# Designing a nanobody against a BlaI/MecI/CopY family regulator

An aspartate sat on a loop at one side of the binding site, offering a negative charge beside a helical surface of mixed greasy and charged residues. It belonged to the target, a BlaI/MecI/CopY family transcriptional regulator from Actinomycetes. All structures and binding effects described here were predicted by computer, and none was measured at the bench.

Target sequence: MAGQGKLERAILRALWEHPDGMTARQVADVLPGRDRATTTVLTVLDRLRQKDLATRDELTRPHIYRAAISREDYIAAMMLDALGQTADRDAALTRFLGGVTDTDTAHLRRALRRARPPQ

Starting nanobody: QVQLVESGGGSVQAGGSLRLSCAASGNIRVFRFLGWFRQAPGKEREGVAALSVGGGRTYYADSVKGRFTVSLDNAKNTVYLQMNSLKPEDTALYYCAAVLLLSSDDPLGPSEYSYWGQGTQVTVSA

The two are predicted to dock like this:
Amino acid sequence: MAGQGKLERAILRALWEHPDGMTARQVADVLPGRDRATTTVLTVLDRLRQKDLATRDELTRPHIYRAAISREDYIAAMMLDALGQTADRDAALTRFLGGVTDTDTAHLRRALRRARPPQ
Amino acid sequence: QVQLVESGGGSVQAGGSLRLSCAASGNIRVFRFLGWFRQAPGKEREGVAALSVGGGRTYYADSVKGRFTVSLDNAKNTVYLQMNSLKPEDTALYYCAAVLLLSSDDPLGPSEYSYWGQGTQVTVSA
Repeated sequence: MAGQGKLERAILRALWEHPDGMTARQVADVLPGRDRATTTVLTVLDRLRQKDLATRDELTRPHIYRAAISREDYIAAMMLDALGQTADRDAALTRFLGGVTDTDTAHLRRALRRARPPQ
Repeated sequence: QVQLVESGGGSVQAGGSLRLSCAASGNIRVFRFLGWFRQAPGKEREGVAALSVGGGRTYYADSVKGRFTVSLDNAKNTVYLQMNSLKPEDTALYYCAAVLLLSSDDPLGPSEYSYWGQGTQVTVSA
């Protein structure tokens, strides 16, 4: 899982950085480690498609792949999943806030204000 | 906080049609699947239809294939279930549900879903 997840995340990051899409060869060319074979990248892109994290344009040759979900929505889902693993959400959030930067604190306060219904 | 509110249930004669709606508040793009489930009296909750939010794929229980269509209107954050050719066996309380991205590989498995609406009743008379 950890090694497989590392490559999946690297490929997904490449797709996020190229929103117009990429071929498997283009993905392989931008990955760290010059040894990444295009066939290995194709296998992982197929797994990302099965997980609904990537899409493939069936009308192109070679196929163009795109991320199916934004980086920010992916991160939001991970944060929600992590928070759901505790019965004491208040304690977890308190400790999270103790570790954030002043800049992130300002972003959080702004995001919380936007989430309120208008009066 | 994500909330799911179903509407569109009612009574209809066999052969009729209904369209259920599920209005979602909040960011639905954190979900992998949005699904419809149903529970008839004395039976376990079962998956009816689902769609993948990111991939656009749809999934149907065998009992509803060809009769039911699930769709998503991203602009309205609303999932629809179009139910055609309804049968008395379709009578149930219908629920809208969601599961977070990365949390499930089973789009029709009710145990995988963590966000649930209150349900809307569909009754199909013979």

Residues are numbered sequentially along each chain, without an antibody numbering scheme. In the starting model, that aspartate, Asp52, formed salt bridges with the binder's Arg32 in CDR1 and Arg57 in CDR2, and a hydrogen bond with its Ser52. The binder's Leu100 and Leu101 in CDR3 lay against the helical surface. A script chose the substitutions, and each candidate was built from and compared with the reference, meaning the best design up to that point.

1. L100Y, in CDR3, came out behind in the prediction. The binder's Leu100 had rested against the target's Leu80 and Asp81, whereas the tyrosine variant could not be placed with confidence. A broad, rigid ring may have fitted poorly among the neighbouring side chains as they then stood.

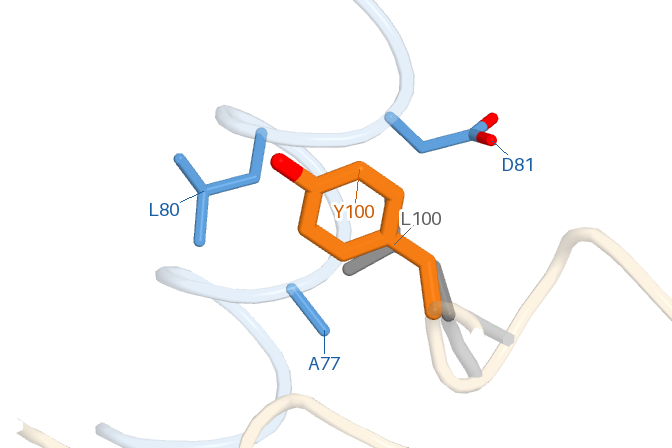
L100Y beside the target's Ala77, Leu80 and Asp81, with the old side chain in gray, the new one in orange and target residues in blue. Only one of the repeated predictions is pictured each time, with dashes for its possible hydrogen bonds; the text goes by what most predictions agree on, which may be fewer bonds.

2. S52G, in CDR2, gave a poorer predicted binder. The serine had both touched and hydrogen-bonded to the target's Asp52, while glycine only grazed it. Losing a small hydroxyl donor next to a carboxylate was a plausible cause.

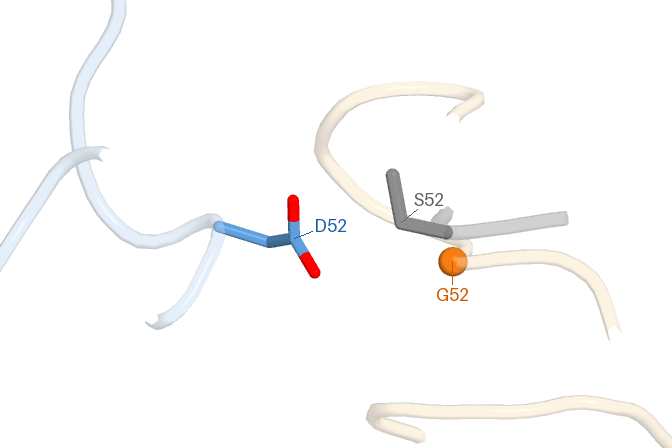
S52G next to the target's Asp52.

3. With R32D, in CDR1, the candidate underperformed badly in silico. The binder's Arg32 had formed a salt bridge with the target's Asp52, leaned on Lys51 and hydrogen-bonded to the backbone of Gln50 and Lys51. The variant had no reliable pose. Aspartate probably lacked the reach for those contacts and brought a repelling charge toward Asp52.

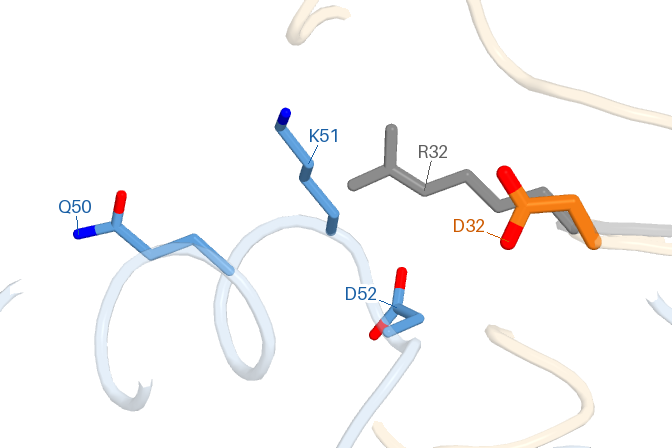
R32D laid onto the earlier design's pose, with the target's Gln50, Lys51 and Asp52.

4. Combining S52G and L100Y was far inferior by the score. The serine's bond to the target's Asp52 and the leucine's contacts with Leu80 and Asp81 gave way to an uncertain pose. Each substitution had been unfavorable alone, and disturbing both sides of the site at once seemed to compound the cost.

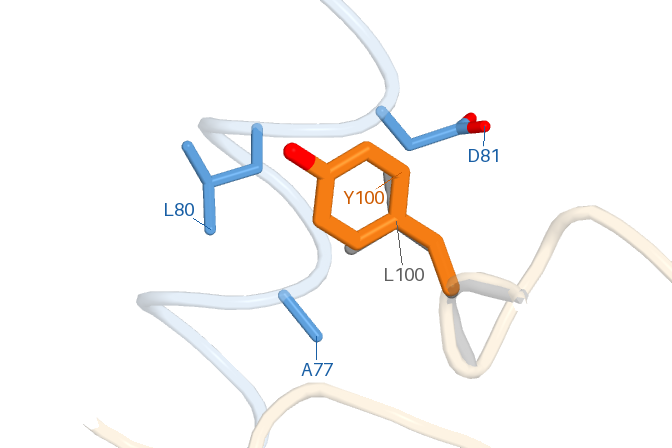
L100Y with the target's Ala77, Leu80 and Asp81.

5. L100F underperformed the reference in silico. As with tyrosine, the leucine's packing on the target's Leu80 and Asp81 was replaced by no dependable arrangement. Phenylalanine lacks tyrosine's hydroxyl, so the ring itself was the likelier difficulty in this version of CDR3.

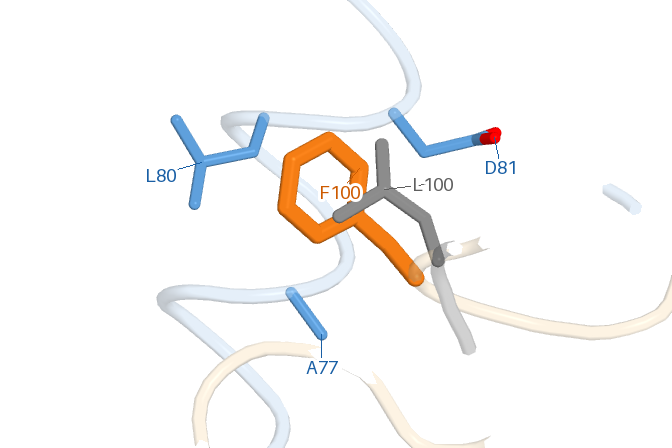
L100F with the target's Ala77, Leu80 and Asp81.

6. R29Y in CDR1 and G55F in CDR2 together came out behind in the prediction. The binder's Arg29 had lain against the target's Asp73, and its Gly55 had just brushed Asp52. Neither new ring could be located confidently. Crowding was possible, but the loss could not be assigned to either substitution.

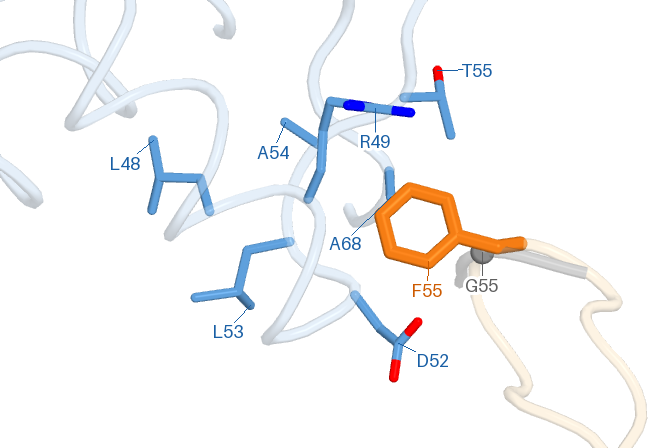
G55F laid onto the earlier design's pose, near target residues including Arg49, Asp52, Thr55 and Ala68.

7. N27T in CDR1, paired with G54A in CDR2, left predicted binding about level. Threonine kept no steady contact where asparagine had hydrogen-bonded to the target's Asp73. Alanine, like the glycine before it, only skimmed the target around Asp52 and Ala68. Hydrogen bonds from the binder's Arg57 to the Arg49 backbone and from its Ser103 to Asp81 also disappeared, suggesting that these three polar links contributed little. The reference stayed.

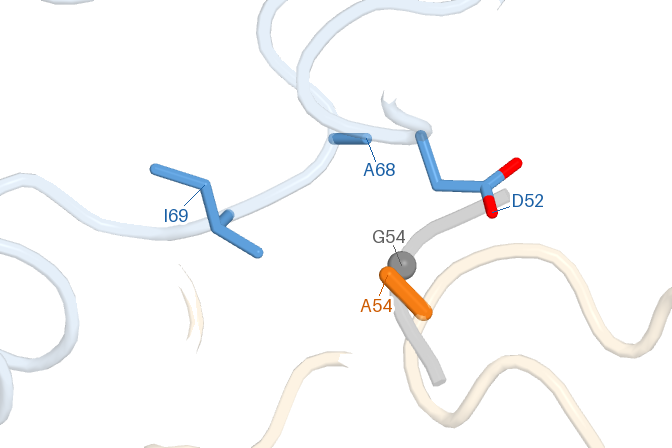
G54A near the target's Asp52, Ala68 and Ile69.

8. R29N, in CDR1, roughly tied with the reference in the prediction and was not kept. Asparagine rested on the target's Asp73 as arginine had. The positive charge had formed no salt bridge there, which may be why a neutral side chain served equally well.

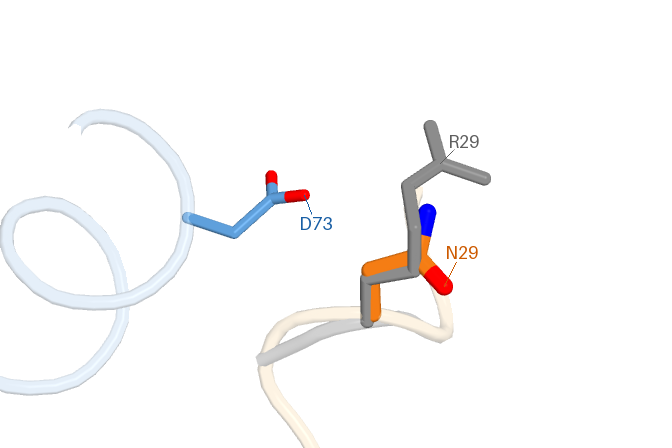
R29N against the target's Asp73.

9. F33Y, also in CDR1, made no appreciable difference in silico and was set aside. Both rings made only glancing contact with the target's Asp52, so the added hydroxyl apparently found nothing useful to do. The bond from the binder's Ser103 to Asp81 again vanished without evident cost.

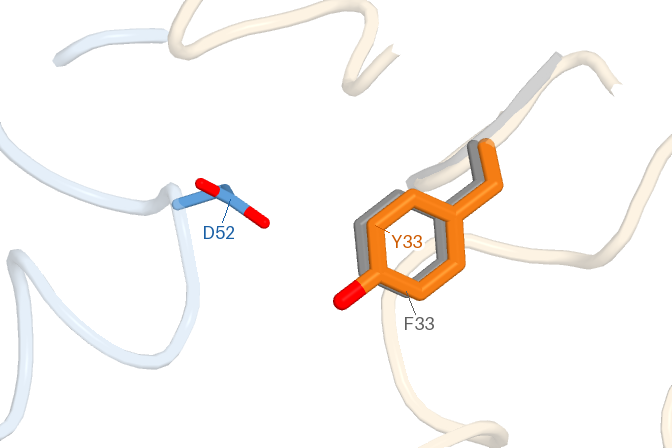
F33Y near the target's Asp52.

10. R57G, in CDR2, was inferior by the score. Arginine had supplied a salt bridge to the target's Asp52 and a hydrogen bond to the Arg49 backbone, while glycine made no lasting contact. The binder's Leu101 also lost touch with Ala77. Removing the long side chain with nothing in its place probably loosened the hold on the target's loop.

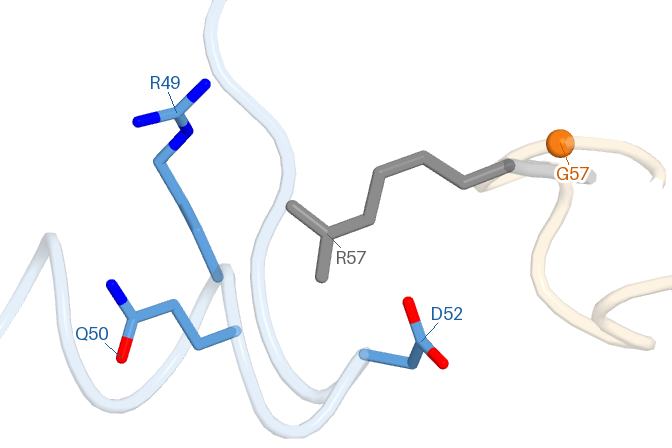
R57G with the target's Arg49, Gln50 and Asp52.

11. G55I and R57D, both in CDR2, came out about even in the prediction, leaving the reference unchanged. Aspartate lost the arginine's links to the target's Arg49 and Asp52. However, isoleucine settled against Asp52 and Thr55, where glycine had hardly reached, and the binder's Arg32 gained packing on Asp52. These contacts may have offset the loss, although neither substitution was tested alone. The salt bridge from position 57 thus appeared replaceable.

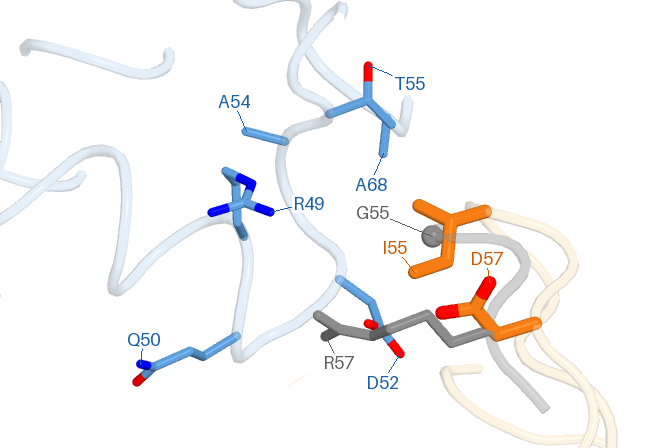
G55I and R57D near target residues including Arg49, Asp52 and Thr55.

12. L100Y together with L101F, in CDR3, came out ahead in the prediction and became the reference. Tyr100 kept the leucine's contacts with the target's Leu80 and Asp81 and added Ala77. Phe101 retained Leu53 and Ala77, gave up Ile69, and reached Tyr74, Met78 and Asp81, a largely nonpolar patch well suited to an aromatic ring. CDR1 adjusted too: Arg32 gained packing and a backbone hydrogen bond at the target's Asp52, Asn27 and Arg29 let go of Asp73, and Val30 moved from Ala76 to Asp73. Since L100Y alone had been unfavorable, Phe101 probably seated the loop in a way that accommodated the tyrosine. L101F was not tried separately, so the gain belonged to the pair.

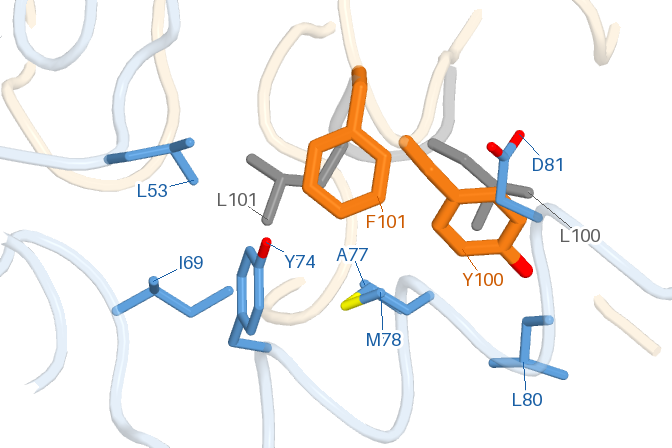
L100Y and L101F against the target's Leu53, Ile69, Tyr74, Ala77, Met78, Leu80 and Asp81.

13. G54S, in CDR2, performed much like the new reference in silico and was not adopted. Serine preserved the glycine's backbone hydrogen bond to the target's Asp52, while also touching Ala68 and bonding to its backbone. The contacts did not explain why these additions brought no benefit.

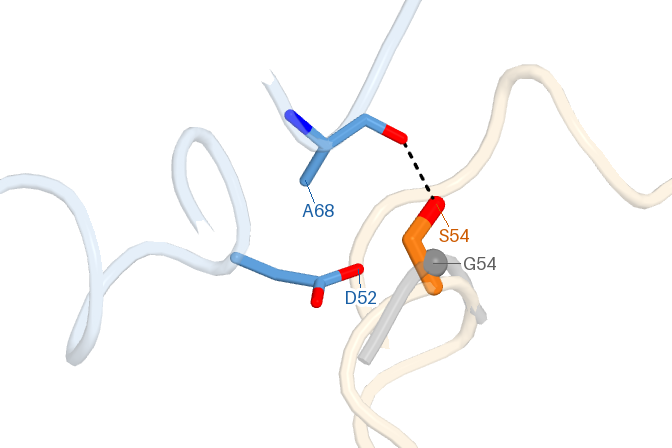
G54S with the target's Asp52 and Ala68.

14. V53A, in CDR2, produced a poorer predicted binder. The backbone hydrogen bond from this position to the target's Asp52 survived, and the binder's Ser52 even regained its own bond to that residue. The contacts therefore did not account for the decline. Valine's branched side chain may have helped hold the loop in shape.

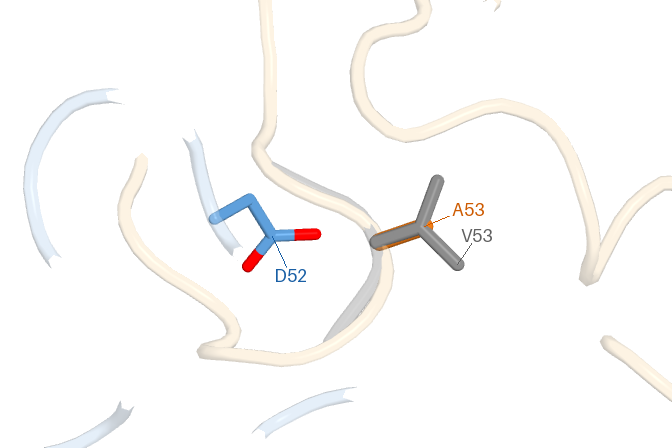
V53A beside the target's Asp52.

15. F101R, in CDR3, fell far behind in the prediction. Phenylalanine had nestled among the target's Leu53, Tyr74, Ala77, Met78 and Asp81, but the arginine variant found no trustworthy pose. Despite the nearby aspartate, this patch had accepted leucine and phenylalanine, and burying a charge in it was probably costly.

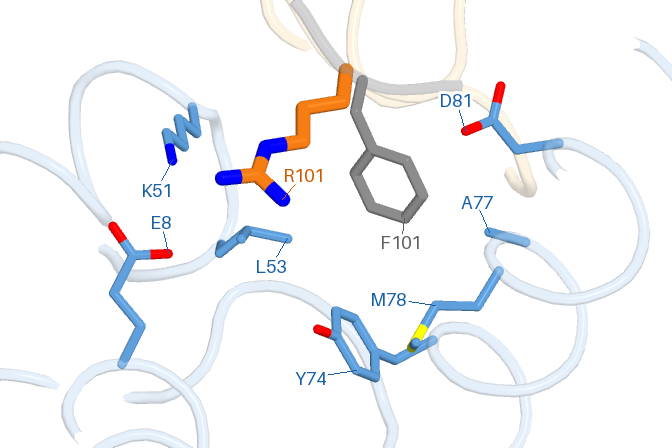
F101R laid onto the earlier design's pose, among target residues including Leu53, Tyr74, Ala77, Met78 and Asp81.

16. V30L, in CDR1, outperformed the reference in silico and replaced it. In the design carrying Tyr100 and Phe101, valine had packed only on the target's Asp73. Leucine kept that contact and extended to Ala76. One extra carbon seemed to give it the reach to cover a small nonpolar spot on the helix.

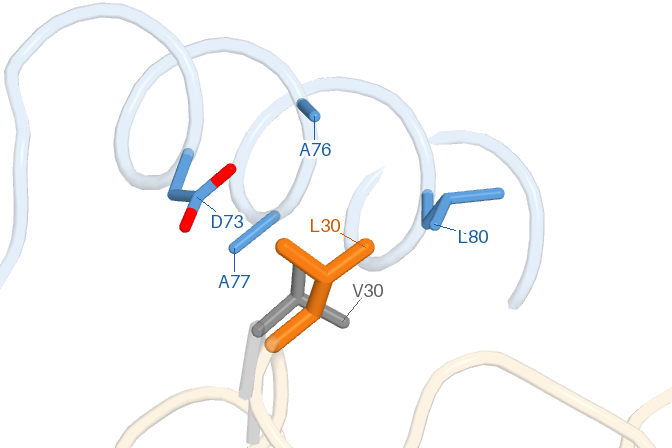
V30L with the target's Asp73, Ala76, Ala77 and Leu80.

17. Y100I with D105K, both in CDR3, made a much poorer predicted binder. Isoleucine touched only the target's Asp81, losing the tyrosine's contacts with Ala77 and Leu80, and lysine lost the aspartate's faint contact with Gln50. The whole pose shifted. The binder's Arg32 gave up its packing and backbone bond at Asp52, and Gln1 its packing on Arg89. New contacts, from Asn27 to Asp73, Leu30 to Ala77 and Arg32 to the Gln50 backbone, evidently did not compensate. Reduced coverage of the helix was a plausible cause, but the two substitutions could not be separated.

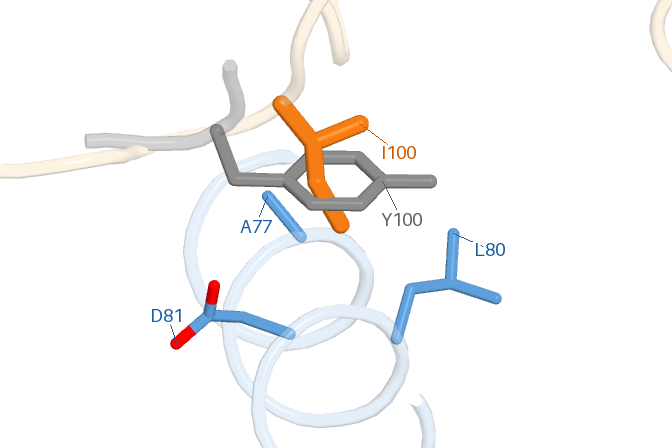
Y100I with the target's Ala77, Leu80 and Asp81.

The best design overall was candidate 16, carrying V30L, L100Y and L101F. It was a far better predicted binder than the starting nanobody, although its modelled interface was only moderately confident.

Final nanobody: QVQLVESGGGSVQAGGSLRLSCAASGNIRLFRFLGWFRQAPGKEREGVAALSVGGGRTYYADSVKGRFTVSLDNAKNTVYLQMNSLKPEDTALYYCAAVYFLSSDDPLGPSEYSYWGQGTQVTVSA

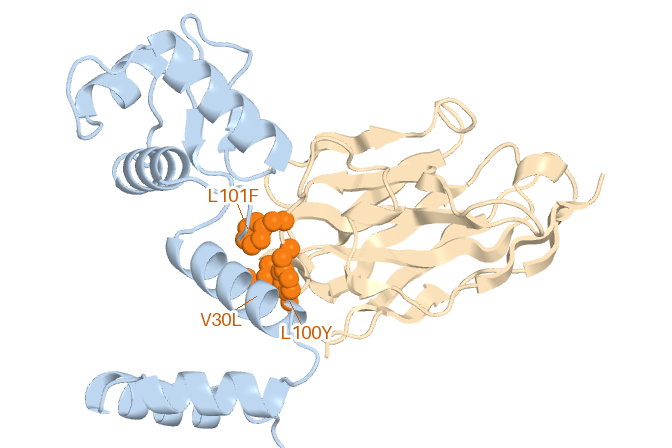
The whole final complex, with the target in pale blue, the binder in pale orange and the side chains that differ from the start as orange spheres.

The predictions favored a binder that held two neighbouring parts of this target. The first was the Asp52 loop, which called for a long, positive side chain at binder position 32. In the final model, Arg32 formed a salt bridge with Asp52 and packed on Leu53 and Ile69, with Phe33 alongside on Lys51 and Asp52. CDR2 cradled the same aspartate with Ser52 and backbone hydrogen bonds from Val53, Gly54 and Gly55. Arg57 was less clear-cut, since it ended up near the like charge of the target's Arg49, with its salt bridge gone.

The second part was the helical surface, where the predictions favored nonpolar coverage: Phe101 on the patch formed by the target's Leu53, Tyr74, Ala77 and Met78, Tyr100 beside it over Leu80, and Leu30 reaching Ala76. Binder positions 27, 29, 33 and 54 tolerated modest changes without gain. The changes to avoid, by these calculations, were a negative charge at 32, arginine at 101, trimming the side chains at 52, 53 or 57 with nothing to compensate, and an aromatic ring at 100 while 101 remained leucine.